The surface of the bacterial 8-oxo-dGTP diphosphatase covered by this nanobody comprised strands bearing aliphatic and aromatic side chains, a neighbouring loop and a short helical stretch, with positively charged arginines among the nonpolar groups. Every structure and outcome described here was computed, and none rests on a binding measurement.

Target sequence: MTVVVVAAVIEDAHRFLVTRRPPGVHLAGLWEFPGGKIDPDESHAAALTREIREELGVGIEVGDLAYETTHTYPDRTVALYFYRCTLLGVPVPQLGQDMRWVARADLPSLGFPPADNELITRLARSESR

Starting nanobody: QLQLQESGPGLVKPSETLSLTCTVSGGPVSSGLTIWSWIRQPPGKGLEWIGHIFSDRSTLYNPSLKNRVTISVDTSKNQFSLKLSSVTAADTAVYYCARAIEHLPDEESRGQGTLVTVSS

The two are predicted to dock like this:
Amino acid sequence: MTVVVVAAVIEDAHRFLVTRRPPGVHLAGLWEFPGGKIDPDESHAAALTREIREELGVGIEVGDLAYETTHTYPDRTVALYFYRCTLLGVPVPQLGQDMRWVARADLPSLGFPPADNELITRLARSESR
Amino acid sequence: QLQLQESGPGLVKPSETLSLTCTVSGGPVSSGLTIWSWIRQPPGKGLEWIGHIFSDRSTLYNPSLKNRVTISVDTSKNQFSLKLSSVTAADTAVYYCARAIEHLPDEESRGQGTLVTVSS
């Protein structure tokens, strides 16, 4: 069984749009690229568009895959896909989360899940190889 | 199946360090993508996150606890632990350990909780 998660890497003027879960909820304090789990029969692009609309109240254009990673547990596989996206409007947090535009060089100083570390390393290096 | 059990003293004196251990069974504490957390619920209040430790042993602590928090992992005992220094009566709460999978916040496992009272 595979669980698929999609997330948006949105860059503008060398800054990246990231969100942090509010205090008092599960996994509070953790920074993340916005996104979520796909629904049955949903494409990655459709899921990401739906998730960004729900979380930030804005449309996106889904571009190229920036990074993917897969992790296998005894009972399932978790596959993470990070797509570069372009905003089609002004994002506004809809769920009480913090939202921040973070400079490329500052990404490593935030508390992201370790599964994102390689992506963060690549993004923090301008013009990654 | 994964289970979590909190253990430690139920009574701690003011200014001392609160110390709890979470014993994990049914899976290794070193599993990838796993987030091990401590949370608490003061009497009559909502849940408050304390901090997270990840499989690579990096940590993320609630800044409202003013650097009083240390979370660590002991892979040989399959445990992770909480130390909260300089406690006051405001730290009286039910303390829970919890497990989640990165990017899958709806998949939480939580211990039964243990009451810690801070009193003279």
């Amino acid at each position: 069984m595979t669980v698929v998660v999609v997330a948006a890497v949105i860059e503008d003027a060398h800054r990246f749009l990231v969100t942090r879960r509010p205090p008092g909820v599960h996994l509070a304090g953790l920074w993340e690229f916005p996104g979520g789990k796909i629904d049955p029969d949903e494409s990655h692009a459709a899921a990401l568009t739906r998730e960004i609309r729900e979380e930030l109240g804005v449309g996106i254009e889904v571009g190229d895959l920036a990074y993917e990673t897969t992790h296998t547990y005894p009972d399932r596989t978790v596959a993470l896909y990070f797509y570069r996206c372009t905003l089609l409007g002004v994002p506004v947090p809809q769920l009480g989360q913090d939202m921040r535009w973070v400079a490329r060089a500052d990404l490593p100083s935030l508390g992201f899940p370790p599964a994102d570390n390689e992506l963060i390393t690549r993004l923090a290096r301008s013009e990654s190889r | 199946q994964l289970q979590l059990q909190e253990s430690g003293p139920g009574l701690v004196k003011p200014s001392e360090t609160l110390s709890l251990t979470c014993t994990v069974s049914g899976g290794p504490v070193s599993s990838g993508l796993t987030i091990w957390s401590w949370i608490r619920q003061p009497p009559g209040k909502g849940l408050e996150w304390i901090g997270h430790i990840f499989s690579d042993r990096s940590t993320l602590y609630n800044p409202s606890l003013k650097n009083r928090v240390t979370i660590s992992v002991d892979t040989s005992k399959n445990q992770f632990s909480l130390k909260l220094s300089s406690v006051t009566a405001a730290d009286t709460a039910v303390y829970y350990c919890a497990r989640a999978i990165e990017h899958l916040p709806d998949e939480e496992s939580r211990g039964q909780g243990t009451l810690v009272t801070v009193s003279s």

Residues are numbered sequentially along each chain, not by an antibody scheme. In the starting model, CDR1 lay against target His71 and Tyr73, while CDR2 covered target Leu27 to Leu30 and Pro114. CDR3 reached target Val5, Arg21, His26, Arg76 and Asp116, among others. This design was the first lead, and each candidate was built from the current lead and compared with it.

The first candidate changed leucine 33 to asparagine in CDR1 and phenylalanine 54 to isoleucine in CDR2. Leu33 had rested against target His71, Tyr73, Val78 and Ala115, and Phe54 against target Leu30 and Pro114. The modelled interface deteriorated. Asn33 made only a hydrogen bond to His71, Ile54 lost Leu30, and binder His52 let go of the target loop. Reduced nonpolar packing probably outweighed the contacts gained elsewhere.

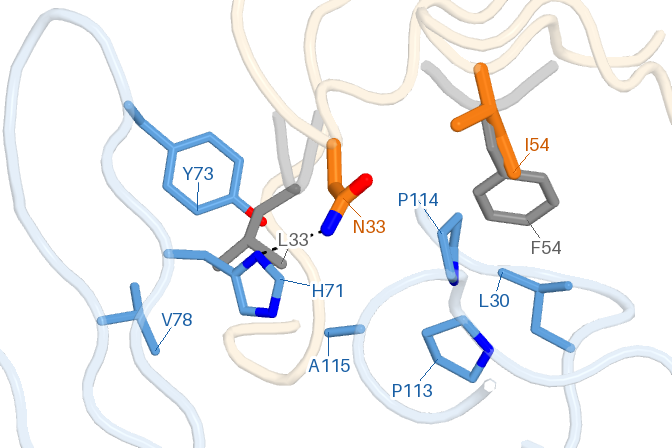
Leucine 33 to asparagine and phenylalanine 54 to isoleucine, with old side chains gray, new ones orange and target residues, including Leu30, His71 and Pro114, blue. Dashes in these pictures mark polar contacts in a single prediction; the text follows the consensus of the predictions, so the two can differ.

Leucine 33 to glycine was next paired with proline 105 to lysine in CDR3, where the proline had touched target Arg21 and hydrogen-bonded through its backbone to target His26. The pair was predicted to be neutral and was not kept. Gly33 made a backbone hydrogen bond to target Tyr73, while Lys105 formed salt bridges with target Glu32 and Glu55 but approached the like-charged Arg21. Gains and losses may have cancelled.

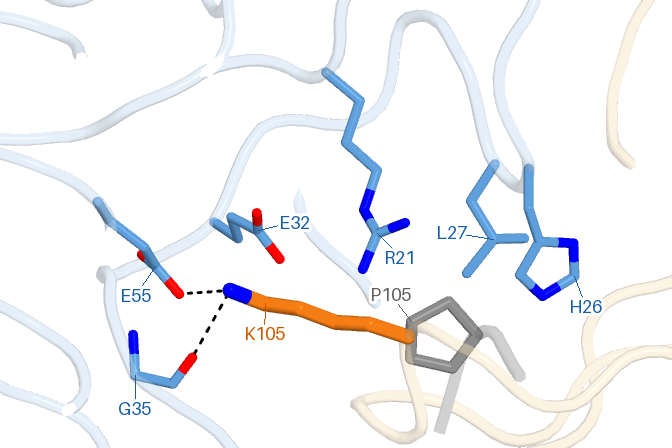
Proline 105 to lysine, beside target Arg21, Glu32 and Glu55.

Another candidate combined leucine 33 to tryptophan with leucine 60 to serine, replacing a CDR2 side chain that lay on target Gly29 and Leu30. Predicted binding stayed about the same, and the lead stood. The large indole spread over the target strands, reaching Thr69, Thr70 and Leu80, whereas Ser60 made no lasting contact. Packing added at one site perhaps offset packing surrendered at the other.

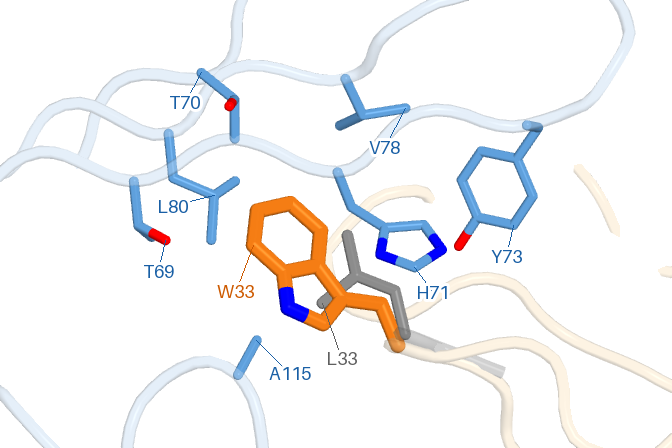
Leucine 33 to tryptophan, among target Thr69, His71, Val78 and Leu80.

Phenylalanine 54 to proline and leucine 60 to isoleucine then altered both CDR2 residues that touched target Leu30. This candidate was predicted to bind worse. Ile60 held Leu30 but lost target Gly29, and Pro54 reached only target Pro114, suggesting that side chains of different shape covered this patch less fully despite being nonpolar.

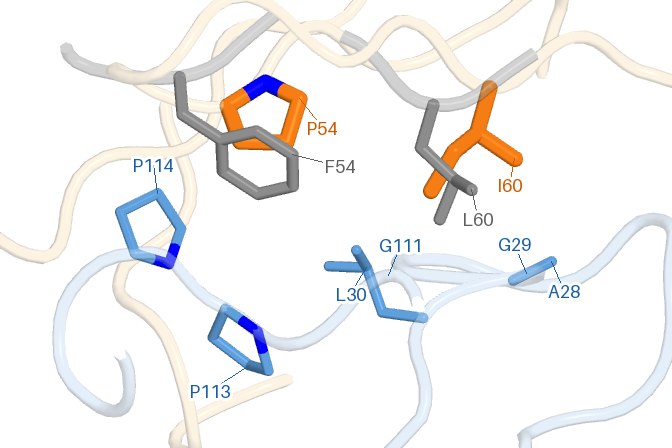
Phenylalanine 54 to proline and leucine 60 to isoleucine, with target Gly29, Leu30 and Pro114.

In CDR1, glycine 32 to glutamate was tested with threonine 34 to serine. The glycine backbone had hydrogen-bonded to target Tyr73, which Thr34 only grazed. The modelled interface improved, and this candidate became the current lead. Binder Glu32 hydrogen-bonded to target His71 instead, Ser34 had no stable partner, and binder Leu33 lost target Ala115. A polar side chain able to reach His71 plausibly helped, although neither mutation was tested alone.

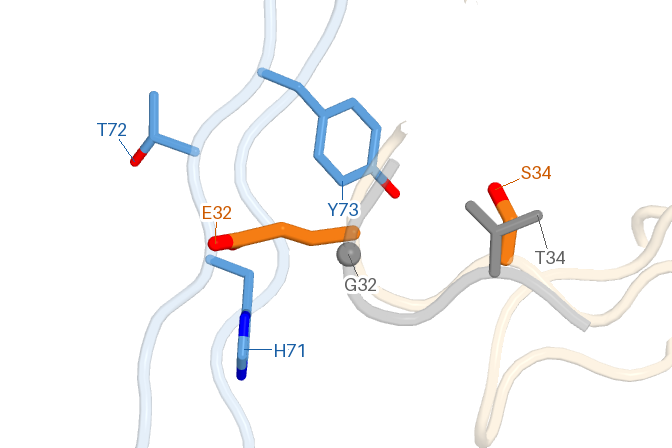
Glycine 32 to glutamate and threonine 34 to serine, near target His71, Thr72 and Tyr73.

Proline 28 to serine and tryptophan 36 to asparagine followed, at CDR1 positions with no persistent contact with the target. Together they were predicted to be beneficial, and both were carried forward. Neither new residue engaged the target, though framework Leu47 now met target Gly24. The contacts do not readily explain the gain, which may have come from a change in how the nanobody sat.

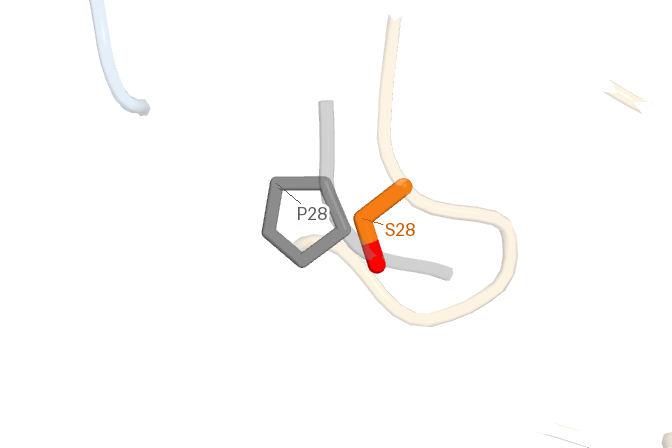
Proline 28 to serine, with no target residue near enough to be drawn.

The next candidate carried isoleucine 35 to leucine in CDR1 and glutamate 107 to arginine in CDR3. Ile35 had leaned on target Leu27, and Glu107 had formed a salt bridge with target Arg76. It was predicted to bind worse than the current lead. Leu35 still touched Leu27, but Arg107 found no partner and binder Leu47 left target Gly24. Reversing the charge opposite an arginine was the likelier cause.

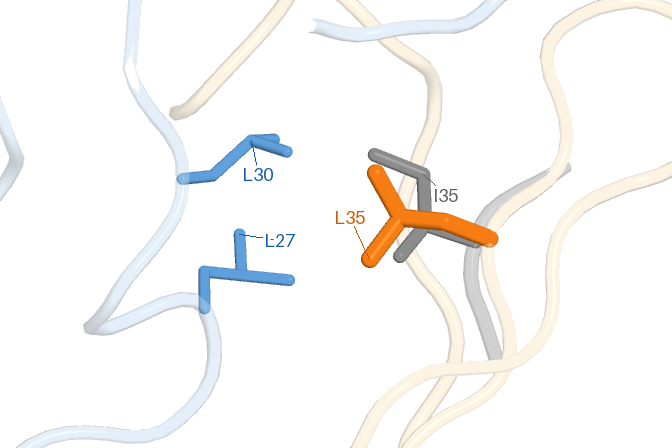
Isoleucine 35 to leucine, alongside target Leu27 and Leu30.

Leucine 33 to aspartate was joined by isoleucine 101 to leucine in CDR3. Both original residues had contacted target Tyr73, and Leu33 also target His71 and Val78. The combination was predicted to be strongly deleterious. The nanobody could no longer be placed reliably on the target, so no new contacts could be assigned. A charge forced against a largely nonpolar patch, or altered branching beside Tyr73, might have been responsible.

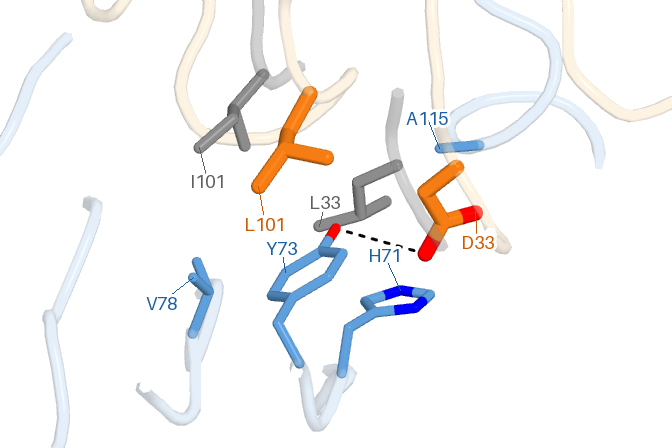
Leucine 33 to aspartate and isoleucine 101 to leucine, with target His71, Tyr73 and Val78.

Serine 58 to threonine and glutamate 107 to aspartate changed a CDR2 residue that brushed target Pro114 and the partner of target Arg76. Here the modelled interface deteriorated. Thr58 remained marginal and Asp107 kept the salt bridge, although binder Leu47 lost target Gly24. These contacts explain little, but the shorter acid may have reached Arg76 with poorer geometry.

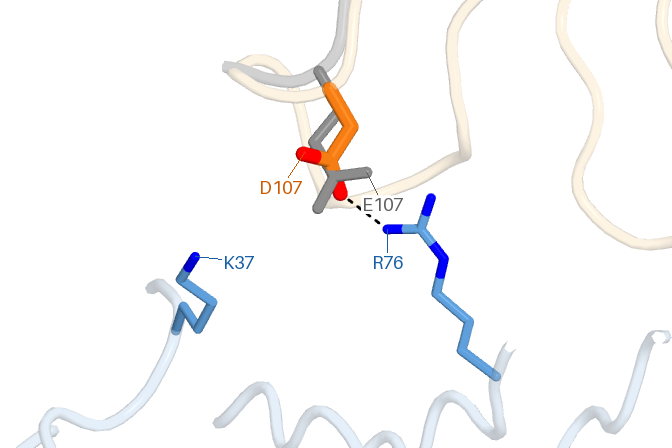
Glutamate 107 to aspartate, near target Lys37 and Arg76.

Within CDR3, leucine 104 to phenylalanine accompanied proline 105 to aspartate. In the current lead, Leu104 touched target Val3, and Pro105 met target Arg21 and His26. The candidate was predicted to bind far worse. Phe104 nevertheless extended to target Val5, Lys37, Arg76 and Val78, and salt bridges linked Asp105 to Arg21 and binder Asp106 to Lys37. The backbone bond to His26 was gone, so the added contacts may have come at the expense of a favourable loop conformation.

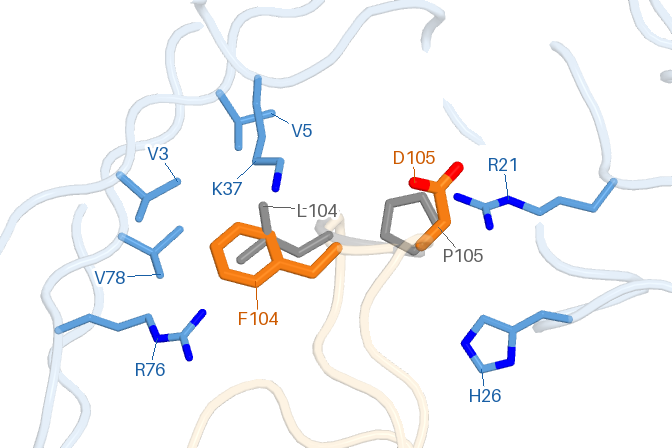
Leucine 104 to phenylalanine and proline 105 to aspartate, among target Val3, Arg21, His26 and Lys37.

Phenylalanine 54 to histidine and proline 105 to serine replaced the ring spanning target Leu30 and Pro114 and the residue against target Arg21 and His26. The modelled interface deteriorated sharply. His54 retained both neighbours, but Ser105 scarcely reached Arg21 and lost the bond to His26, while binder His52 lost its bond to the target Ala28 backbone. A more polar ring and a more flexible CDR3 could each have contributed.

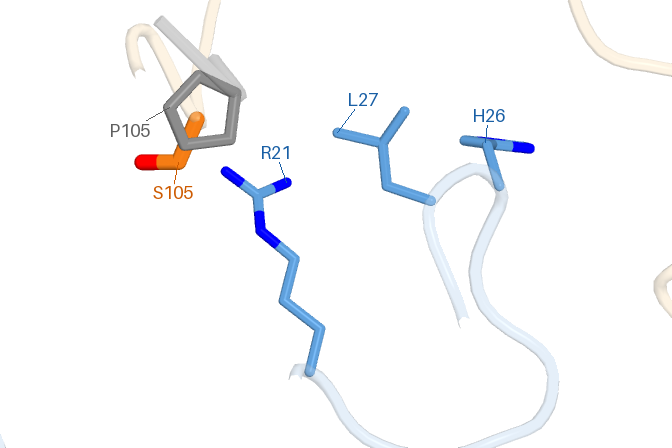
Proline 105 to serine, beside target Arg21, His26 and Leu27.

Serine 58 to methionine and isoleucine 101 to methionine came next, at positions that had skimmed target Pro114 and pressed on target Tyr73, respectively. The pair was predicted to be deleterious. Met58 now lay against Pro114 and Met101 stayed on Tyr73, while binder Leu47 parted from target Gly24. No clear cause emerged, although flexible methionines generally cost more to fix in place than compact side chains.

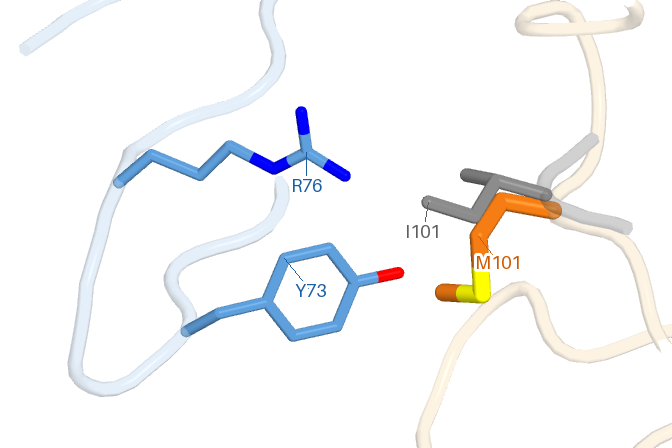
Isoleucine 101 to methionine, with target Tyr73 and Arg76.

A further candidate changed glutamate 32 to asparagine and, in CDR2, aspartate 56 to isoleucine. In the current lead, binder Glu32 lay against target His71 and hydrogen-bonded to it and to the target Thr72 backbone, while Asp56 touched target Pro114. The change was predicted to be neutral and was not adopted. Asn32 kept only the Thr72 bond and Ile56 kept Pro114, suggesting some tolerance at both sites. Binder Leu47 again lost target Gly24, which argued against that contact being decisive.

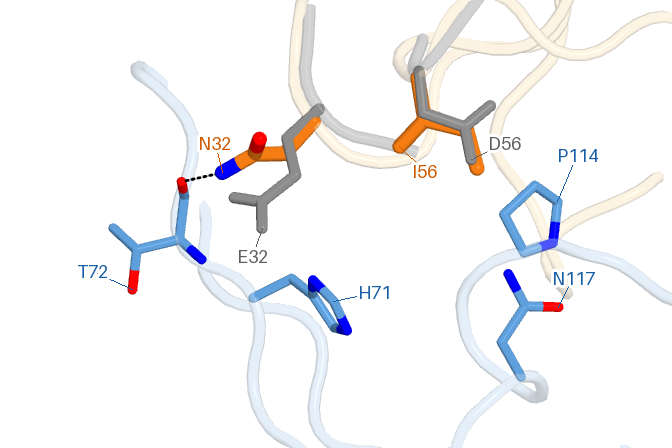
Glutamate 32 to asparagine and aspartate 56 to isoleucine, near target His71, Thr72 and Pro114.

Phenylalanine 54 to tyrosine, over target Leu30 and Pro114, was combined with proline 105 to glutamine, beside target Arg21 and His26. Much worse binding was predicted. Tyr54 preserved its packing, and Gln105 touched target Arg21 and Leu27 and hydrogen-bonded to target Glu32, but lacked the backbone bond to His26. The added hydroxyl or the loss of proline's rigidity may have been costly; the earlier lysine at 105 had perhaps compensated through its salt bridges.

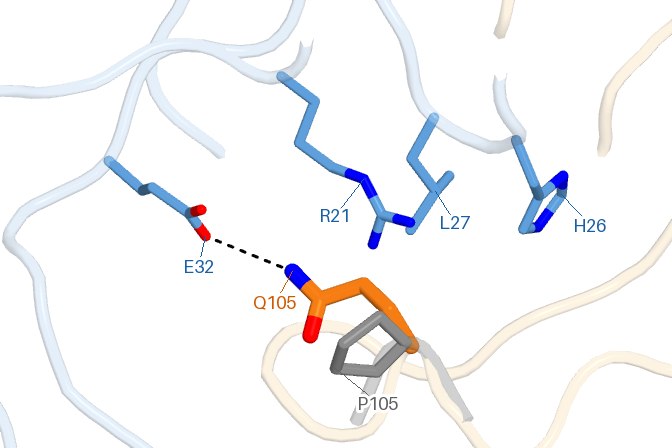
Proline 105 to glutamine, among target Arg21, His26, Leu27 and Glu32.

Glutamate 32 to tyrosine and glutamate 102 to tryptophan replaced the binder's partner for target His71 and Thr72, and a CDR3 residue that lay on target Pro113 and Pro114 and bonded to the Ala115 backbone. The effect was predicted to be highly deleterious. Tyr32 rested on His71 and Ala115 without hydrogen bonds. Trp102 contacted target Leu27, Leu30, Glu32 and Pro113 and bonded to target Asp116 instead, while binder Pro105 lost its bond to target His26. The bulky rings probably disrupted well-placed polar interactions.

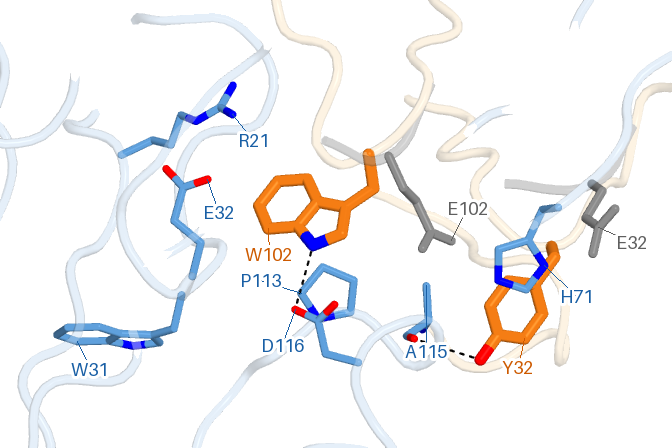
Glutamate 102 to tryptophan and glutamate 32 to tyrosine, with target His71, Pro113, Ala115 and Asp116.

The best design overall thus carried proline 28 to serine, glycine 32 to glutamate, threonine 34 to serine and tryptophan 36 to asparagine, all in CDR1. It was predicted to bind far better than the starting nanobody, with moderate confidence in the modelled interface.

Final nanobody: QLQLQESGPGLVKPSETLSLTCTVSGGSVSSELSINSWIRQPPGKGLEWIGHIFSDRSTLYNPSLKNRVTISVDTSKNQFSLKLSSVTAADTAVYYCARAIEHLPDEESRGQGTLVTVSS

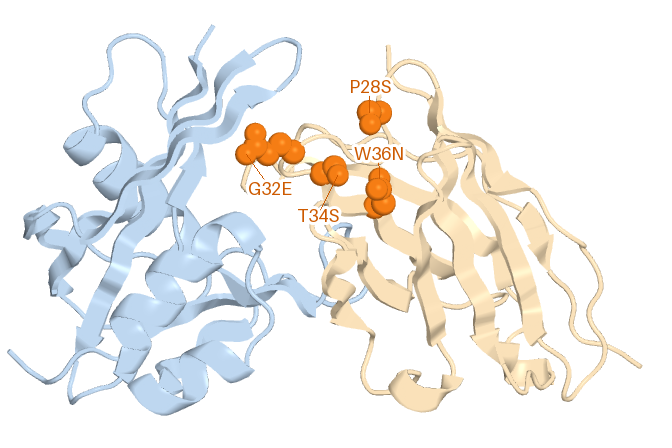
The whole final complex, with the target pale blue, the binder pale orange and side chains that differ from the start as orange spheres.

Against this target, the predictions favoured a hydrogen-bonding side chain at binder position 32, facing target His71 and Thr72, together with Ser28, Ser34 and Asn36, whose individual roles remained unresolved. Nonpolar packing came from binder Leu33 and Ile101 around target Tyr73, Ile35 on target Leu27, and Phe54 across target Leu30 and Pro114. In CDR3, the preferred residues were Glu102 at the target Ala115 backbone, Pro105 beside target Arg21 and His26, and Glu107 opposite target Arg76. Binder Trp49, His52 and His103 also carried contacts but were never varied.

Because mutations came in pairs, the cautions are provisional. The predictions disfavoured candidates that replaced binder Phe54, Ile101 or Glu107, put asparagine or aspartate at 33, put aspartate, serine or glutamine at 105, or introduced aromatic rings at 32, 102 or 104. Preserving shape and existing hydrogen bonds appeared to matter more than accumulating contacts.